Engineer: What surface does the binder cover?

Analyst: A patch of strands and neighbouring loops on a C-type lysozyme inhibitor domain-containing protein from Aureimonas. The binder is a nanobody. Every structure and outcome here is a computed prediction, not a measurement.

Engineer: Here are the sequences, numbered sequentially along each chain, without an antibody scheme.

Target: MYRLFAAAILLAPVAASAAPVELDLPGQVQRTSVAYSCSDGVDRTADYINVGENSLAVVDIDGAPIVFVNVMSGSGARYAARQYVWWSKGDSVTLSDEMKTDDAPVTCTQKKA

Starting nanobody: QVQLVESGGGLVQAGGSLRLSCAASGSTGRILSMGWYRQAPGKQRELVAVITESGDTFYADSVEGRSTISSDNAKNTVYLQLSSLKPEDTAVYYCNAVYRNPRNSRKSDYYWGQGTQVTVSS

Here is the predicted structure of the unmutated complex.
Amino acid sequence: MYRLFAAAILLAPVAASAAPVELDLPGQVQRTSVAYSCSDGVDRTADYINVGENSLAVVDIDGAPIVFVNVMSGSGARYAARQYVWWSKGDSVTLSDEMKTDDAPVTCTQKKA
Amino acid sequence: QVQLVESGGGLVQAGGSLRLSCAASGSTGRILSMGWYRQAPGKQRELVAVITESGDTFYADSVEGRSTISSDNAKNTVYLQLSSLKPEDTAVYYCNAVYRNPRNSRKSDYYWGQGTQVTVSS
Repeated sequence: MYRLFAAAILLAPVAASAAPVELDLPGQVQRTSVAYSCSDGVDRTADYINVGENSLAVVDIDGAPIVFVNVMSGSGARYAARQYVWWSKGDSVTLSDEMKTDDAPVTCTQKKA
Repeated sequence: QVQLVESGGGLVQAGGSLRLSCAASGSTGRILSMGWYRQAPGKQRELVAVITESGDTFYADSVEGRSTISSDNAKNTVYLQLSSLKPEDTAVYYCNAVYRNPRNSRKSDYYWGQGTQVTVSS
């Protein structure tokens, strides 16, 4: 009476990589990465993506990349996502939380290469 | 210790102008930004304008086009020029300064003035 012991090969799960999201937008893609030093002590990189009429900024918020969409502004480039506003003008950015209006915004300055 | 002293507030008729000043003293530290906030009775304090160490300026929509923030870095002083004043601009105006913490560059120190009253009569 033979019992065959099947050796179970424990395969480590392959970590799934994040799949890219593709958007079929008209126009040539222009992509620029800019590094910032910010007043809250957090260094941030913004990826600015322009395709025709579409203008986006990708910025880490609390450790996660968040896509901001360009919105109307009188000056500079103002981007919004959830309660956050990323507003770039010259070498500076303000990052504000519209749910915390009595706090000073985080200010950021472009880092030199 | 850092102290912020606002001046230039007062009573003005609608359509008039005021220039607010805020002088920072008591530190030789690096100022990352200075700004003006206001608080009307029964309302939350709101941003009016910010000037960064690079000299870039940001304005709340409610004052865009009729306010100018500027600085005199030699005197650690920030100014707010308000024009075309309206009764809804009546508020206590507070100066704010953000300094890099001298012991930990990952931290900032935030300082506020005591405020100056601006009253706009109809």

How do they meet?

Analyst: The binder's CDR2 lies on the target's strands, around W87, K89 and S92 to T94. CDR1 and CDR3 reach the target's loop residue S39, while the framework and CDR3 meet its loop from D102 to P105.

Engineer: The first round makes F58I in the binder's CDR2. How does it fare?

Analyst: It scores far below the starting design. F58 spreads its ring over the target's W87, K89, S92, V93 and T94, and with isoleucine no reliable pose emerges. The smaller side chain probably covers too little of that surface.

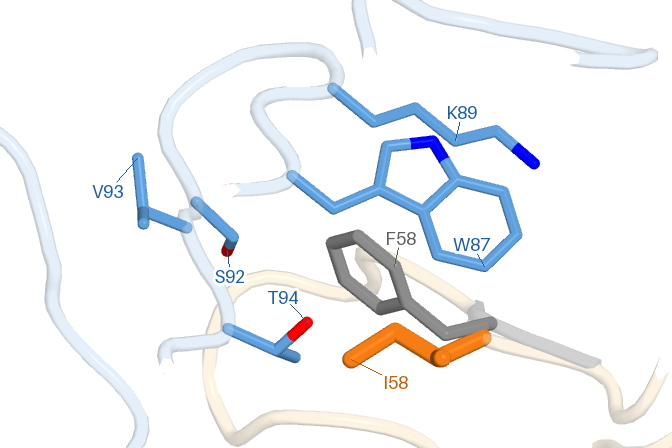
F58I laid onto the earlier pose near the target's W87, K89 and S92 to T94, with the old side chain gray, the new one orange and target residues blue. Only one of the repeated predictions is pictured each time, with dashes for its possible hydrogen bonds; the text follows the consensus of the predictions, so the two can differ.

Engineer: What about S54T, also in CDR2?

Analyst: The modelled interface improves, making this the best design so far. S54 only grazes the target's D91, S92 and T109, whereas T54 hydrogen bonds to S92. Threonine's extra methyl may help hold the hydroxyl in position.

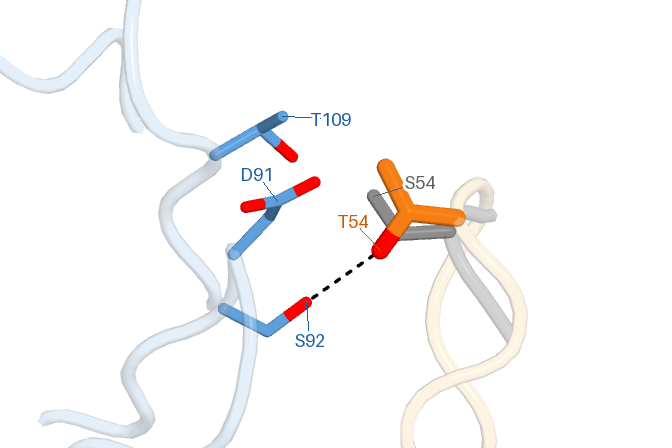
S54T beside the target's D91, S92 and T109.

Engineer: Next come E53D, T54S and F58I in CDR2, with R100P in CDR3.

Analyst: Together they are predicted to destabilize the complex greatly, and the pose becomes uncertain. E53 and T54 had hydrogen bonded to the target's T109 and S92, while R100 made little contact. F58I is damaging enough alone that the others cannot be judged.

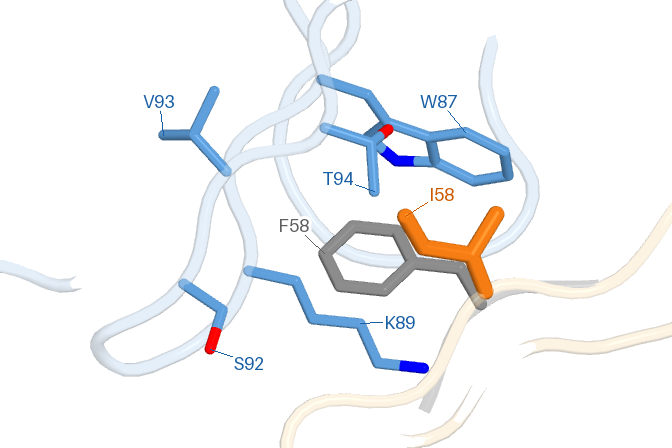
F58I laid onto the earlier pose, with the target's W87, K89 and S92 to T94.

Engineer: And S33L, in CDR1?

Analyst: It scores above the best design so far and is carried forward with T54. Serine hardly reaches the target's T107, but leucine packs against both T107 and P105, plausibly filling space over their nonpolar carbons. The binder's L47 also gains contact with P105, while its T52 loses contact with T107.

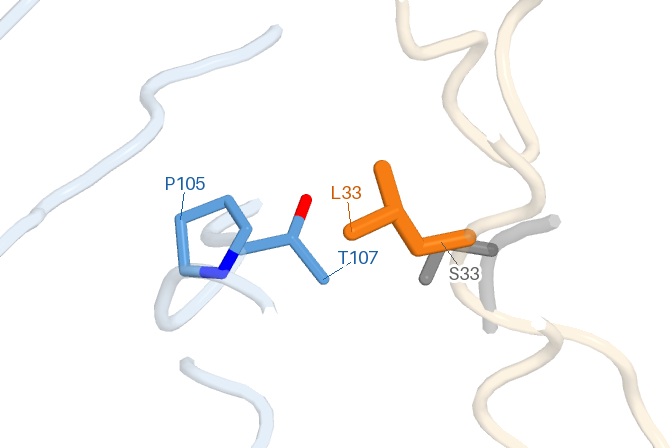
S33L with the target's P105 and T107.

Engineer: What does V98Q do in CDR3?

Analyst: The modelled interface deteriorates, so V98 stays. Valine only brushes the target's A104, and glutamine adds hydrogen bonds to S39 and the backbone of P105. However, the binder's R45 loses its bond to the target's D102 backbone. New polar contacts need not bring a net gain, since those groups must also give up water.

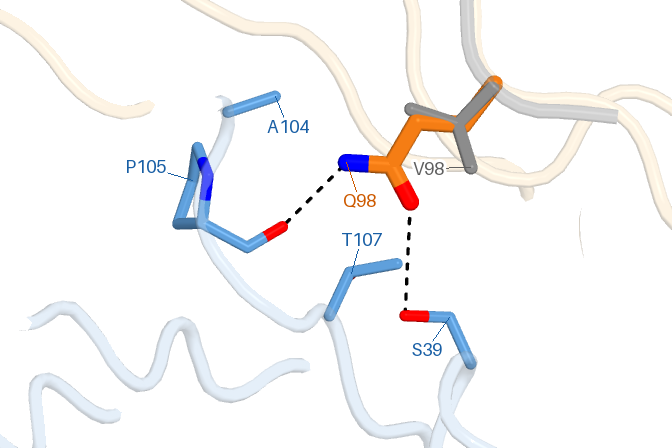
V98Q among the target's S39, A104, P105 and T107.

Engineer: Now F58I is made on the design carrying L33 and T54.

Analyst: It scores far below that design. Again no dependable pose remains once the ring leaves the target's W87 to T94 patch, so those two edits do not compensate.

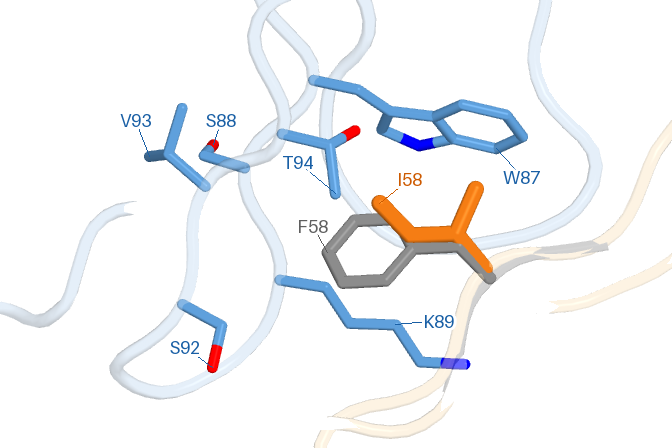
F58I laid onto the earlier pose beside the target's W87 to K89 and S92 to T94.

Engineer: How about its CDR2 neighbour, with T57E?

Analyst: That is predicted to destabilize the complex, and is dropped. Both threonine and glutamate hydrogen bond to the target's K89 through their own backbone. Placing an acid near that lysine brings no salt bridge, and the contacts do not explain the decline.

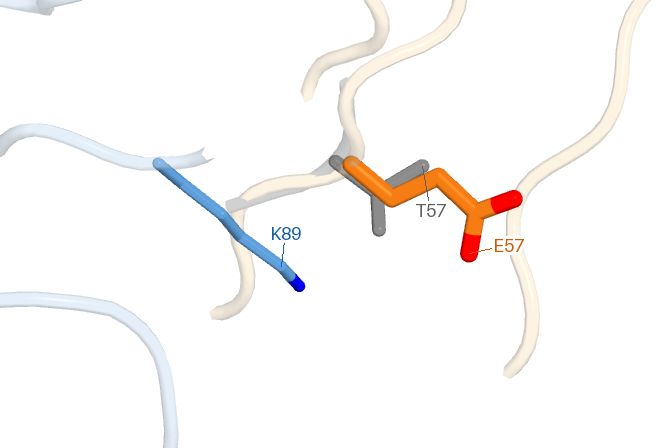
T57E next to the target's K89.

Engineer: And T57V?

Analyst: The modelled interface deteriorates sharply, although the backbone bond to the target's K89 survives. Valine has nearly threonine's shape, and like glutamate it lacks the hydroxyl. That group may support the binder's loop, but this is only an inference.

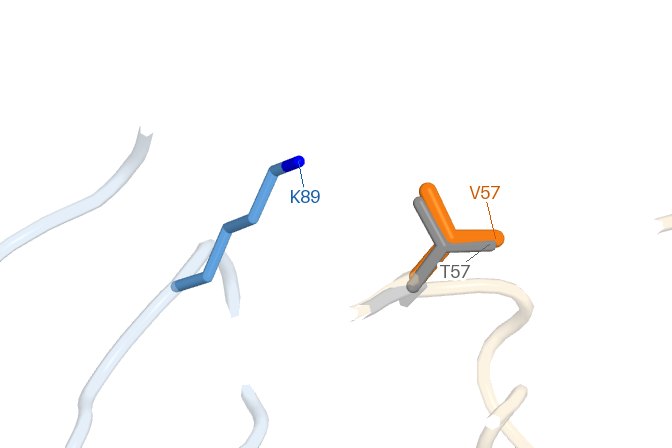
T57V next to the target's K89.

Engineer: What happens with F58T?

Analyst: It scores far below the best design so far, with no trustworthy pose. Threonine is small and polar, and presumably cannot replace the ring's broad contact from the target's W87 across to T94.

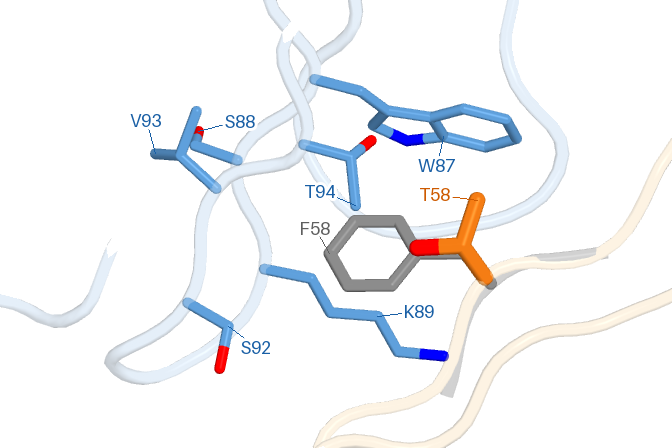
F58T laid onto the earlier pose, with the target's W87 to K89 and S92 to T94.

Engineer: This round combines L33I and T54S with R106T and S108A in CDR3.

Analyst: The set is predicted to destabilize the complex severely, leaving its arrangement unclear. It reshapes the leucine on the target's P105 and T107, reverses the edit that gained a bond to S92, and removes the hydroxyl from S108, which bonded to the target's S39 backbone. R106 only skimmed D40 and G41. No single edit can be blamed.

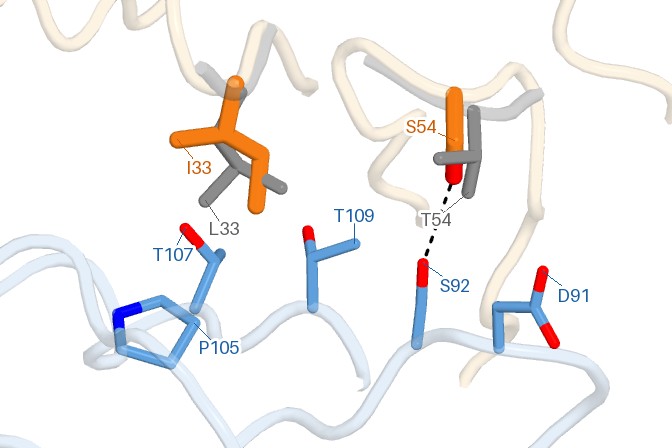
L33I and T54S with the target's D91, S92, P105, T107 and T109.

Engineer: What about T57R and F58T, plus N96Q and R106Q in CDR3?

Analyst: That variant scores far below the best design so far and has no settled pose. N96 and R106 were marginal at the interface, but T57 bonded to the target's K89 and F58 covered the strands. Losing the ring could account for the result by itself.

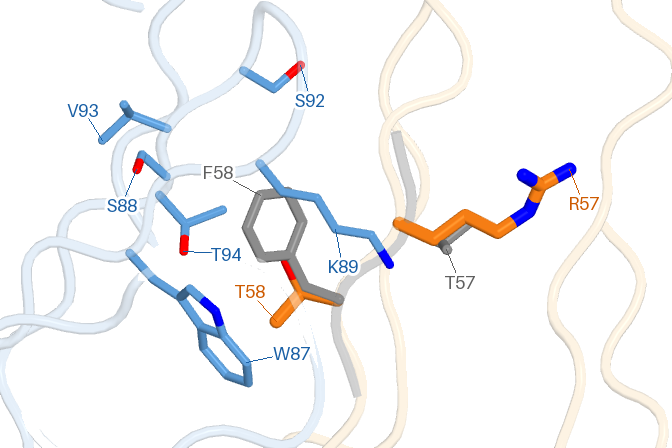
F58T and T57R laid onto the earlier pose near the target's W87 to K89 and S92 to T94.

Engineer: V50I adds one carbon in CDR2. What follows?

Analyst: The modelled interface deteriorates greatly. V50 scarcely touches the target's T94 at this stage, and isoleucine does pack against it. But the binder's L33 and L47 both lose contact with the target's P105, suggesting that the added bulk disturbs the neighbouring fit.

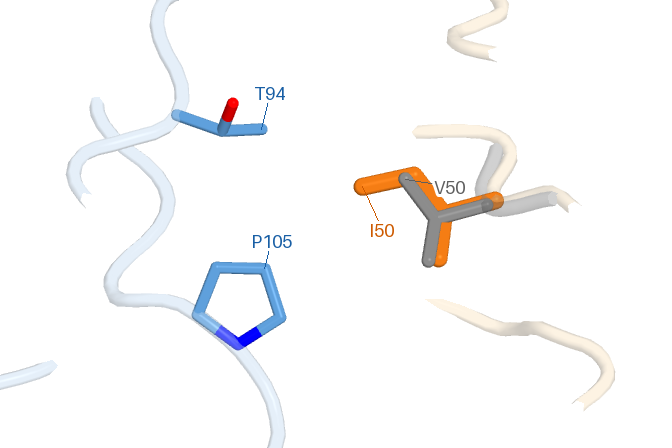
V50I with the target's T94 and P105.

Engineer: Next is L33Y with T54A, D56G and T57V.

Analyst: These are predicted to destabilize the complex heavily, and no clear pose is found. A larger ring replaces the leucine on the target's P105 and T107. Gone too are the side chains of T54, which bonded to the target's S92, and D56, which bonded to S92 and the backbone of D91 and S92. T57V is already costly alone, so the shares are unknown.

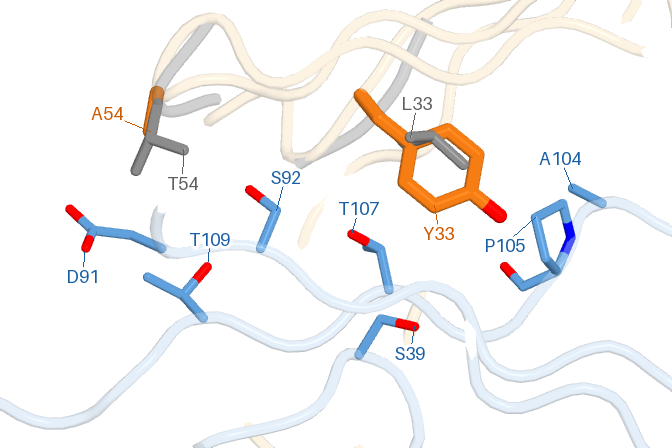
L33Y and T54A laid onto the earlier pose, with target residues including D91, S92, P105 and T107.

Engineer: How does Y110F, in CDR3, compare?

Analyst: It scores far below the best design so far, and the placement becomes unreliable. Y110 rests against the target's A104. Phenylalanine keeps the ring, so the hydroxyl seems to matter, though that contact does not show why.

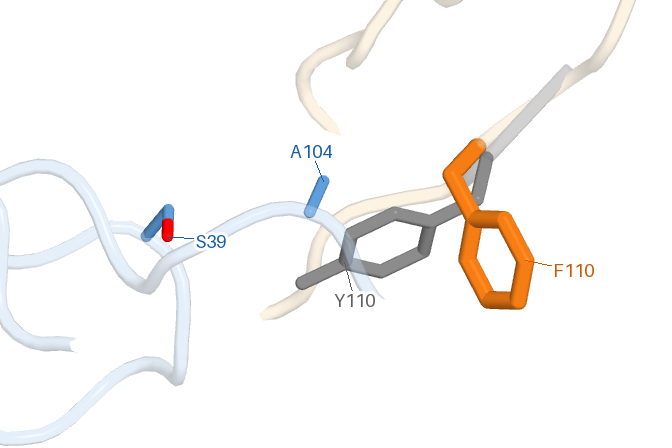
Y110F laid onto the earlier pose near the target's S39 and A104.

Engineer: And T52I, in CDR2?

Analyst: The modelled interface deteriorates drastically, with no credible pose. T52 packs against the target's S92 and hydrogen bonds to it. Isoleucine cannot make that bond and apparently offers too little in exchange.

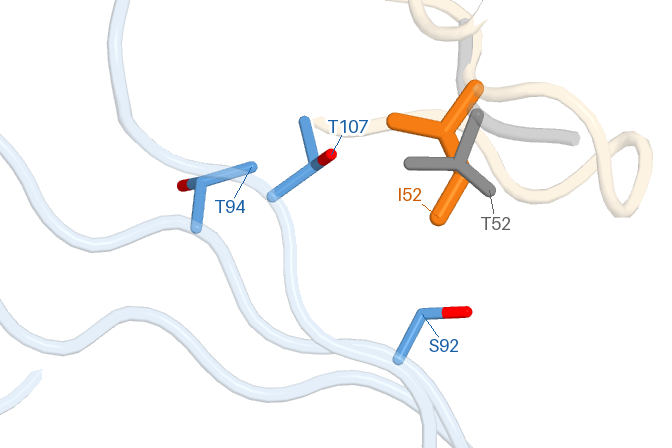
T52I with the target's S92, T94 and T107.

Engineer: What of L33R, N96F, R106K and S108F together?

Analyst: They are predicted to destabilize the complex greatly, and the pose is unresolved. L33R puts a charge where leucine met the target's P105 and T107, and S108F trades a bond to the S39 backbone for bulk. Either could hurt, as could the changes at the lightly engaged N96 and R106.

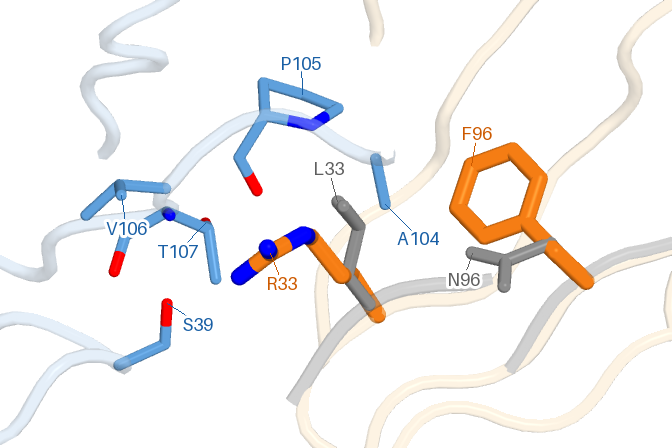
L33R and N96F laid onto the earlier pose, with the target's S39 and A104 to T107.

Engineer: Now take I31V in CDR1 with T52F, F58I and V98Q.

Analyst: The modelled interface improves, and all four edits are carried forward. Where T52 met only the target's S92, F52 lies across S92, V93, T94 and T107. I58 keeps the W87 and K89 end of the old ring's patch. Q98 hydrogen bonds to the target's S39, T107 and P105 backbone, and position 31 has no steady contact before or after.

Elsewhere, the binder's L47 gains packing on W87, D56 on K89, and Y59 a backbone bond to S75. Its L33 leaves P105, Y37 leaves A104, and R45 loses the D102 backbone bond.

F58I and V98Q each score below their parent designs alone, so context matters. The new ring at 52 plausibly takes over ground vacated at 58, but no variant isolates its contribution.

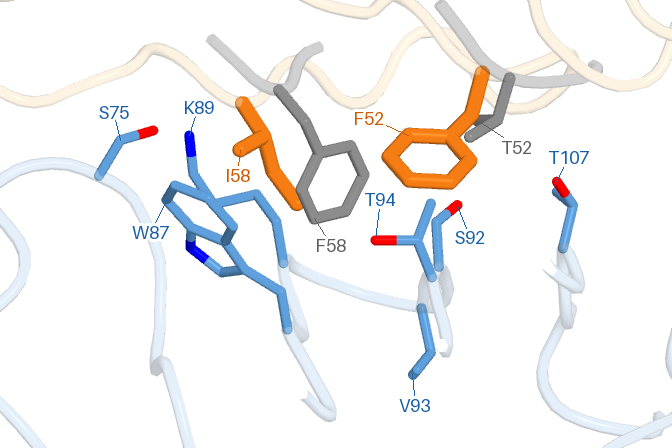
F58I and T52F with the target's S75, W87, K89, S92 to T94 and T107.

Engineer: Which design is best overall?

Analyst: That last one, which scores far above the start and has a confidently predicted interface. It carries I31V, S33L, T52F, S54T, F58I and V98Q.

Final nanobody: QVQLVESGGGLVQAGGSLRLSCAASGSTGRVLLMGWYRQAPGKQRELVAVIFETGDTIYADSVEGRSTISSDNAKNTVYLQLSSLKPEDTAVYYCNAQYRNPRNSRKSDYYWGQGTQVTVSS

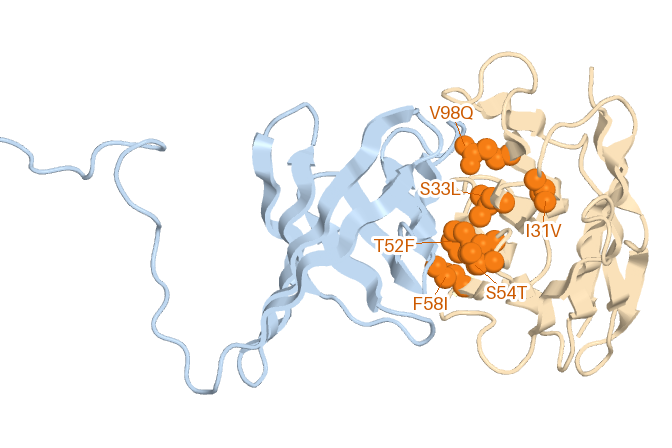
The whole final complex, with the target pale blue, the binder pale orange and side chains that differ from the start as orange spheres.

Engineer: So what does this target want from a binder?

Analyst: The predictions favor an aromatic ring over the target's S92 to T94, supplied by binder F58, or by F52 with I58 covering W87 and K89. They favor leucine at binder position 33 for nonpolar packing, and T54 with D56 for hydrogen bonds around the target's D91 and S92.

At the edges, the best model has binder S108 and Q98 bonding to the target's S39, Y110 against D103 and A104, and R45 in a salt bridge with D102. Q98 is favored only in combination.

The predictions argue against leaving both 52 and 58 without a ring, enlarging V50 to isoleucine, or removing the hydroxyls of T57 and Y110, even when the replacement looks conservative.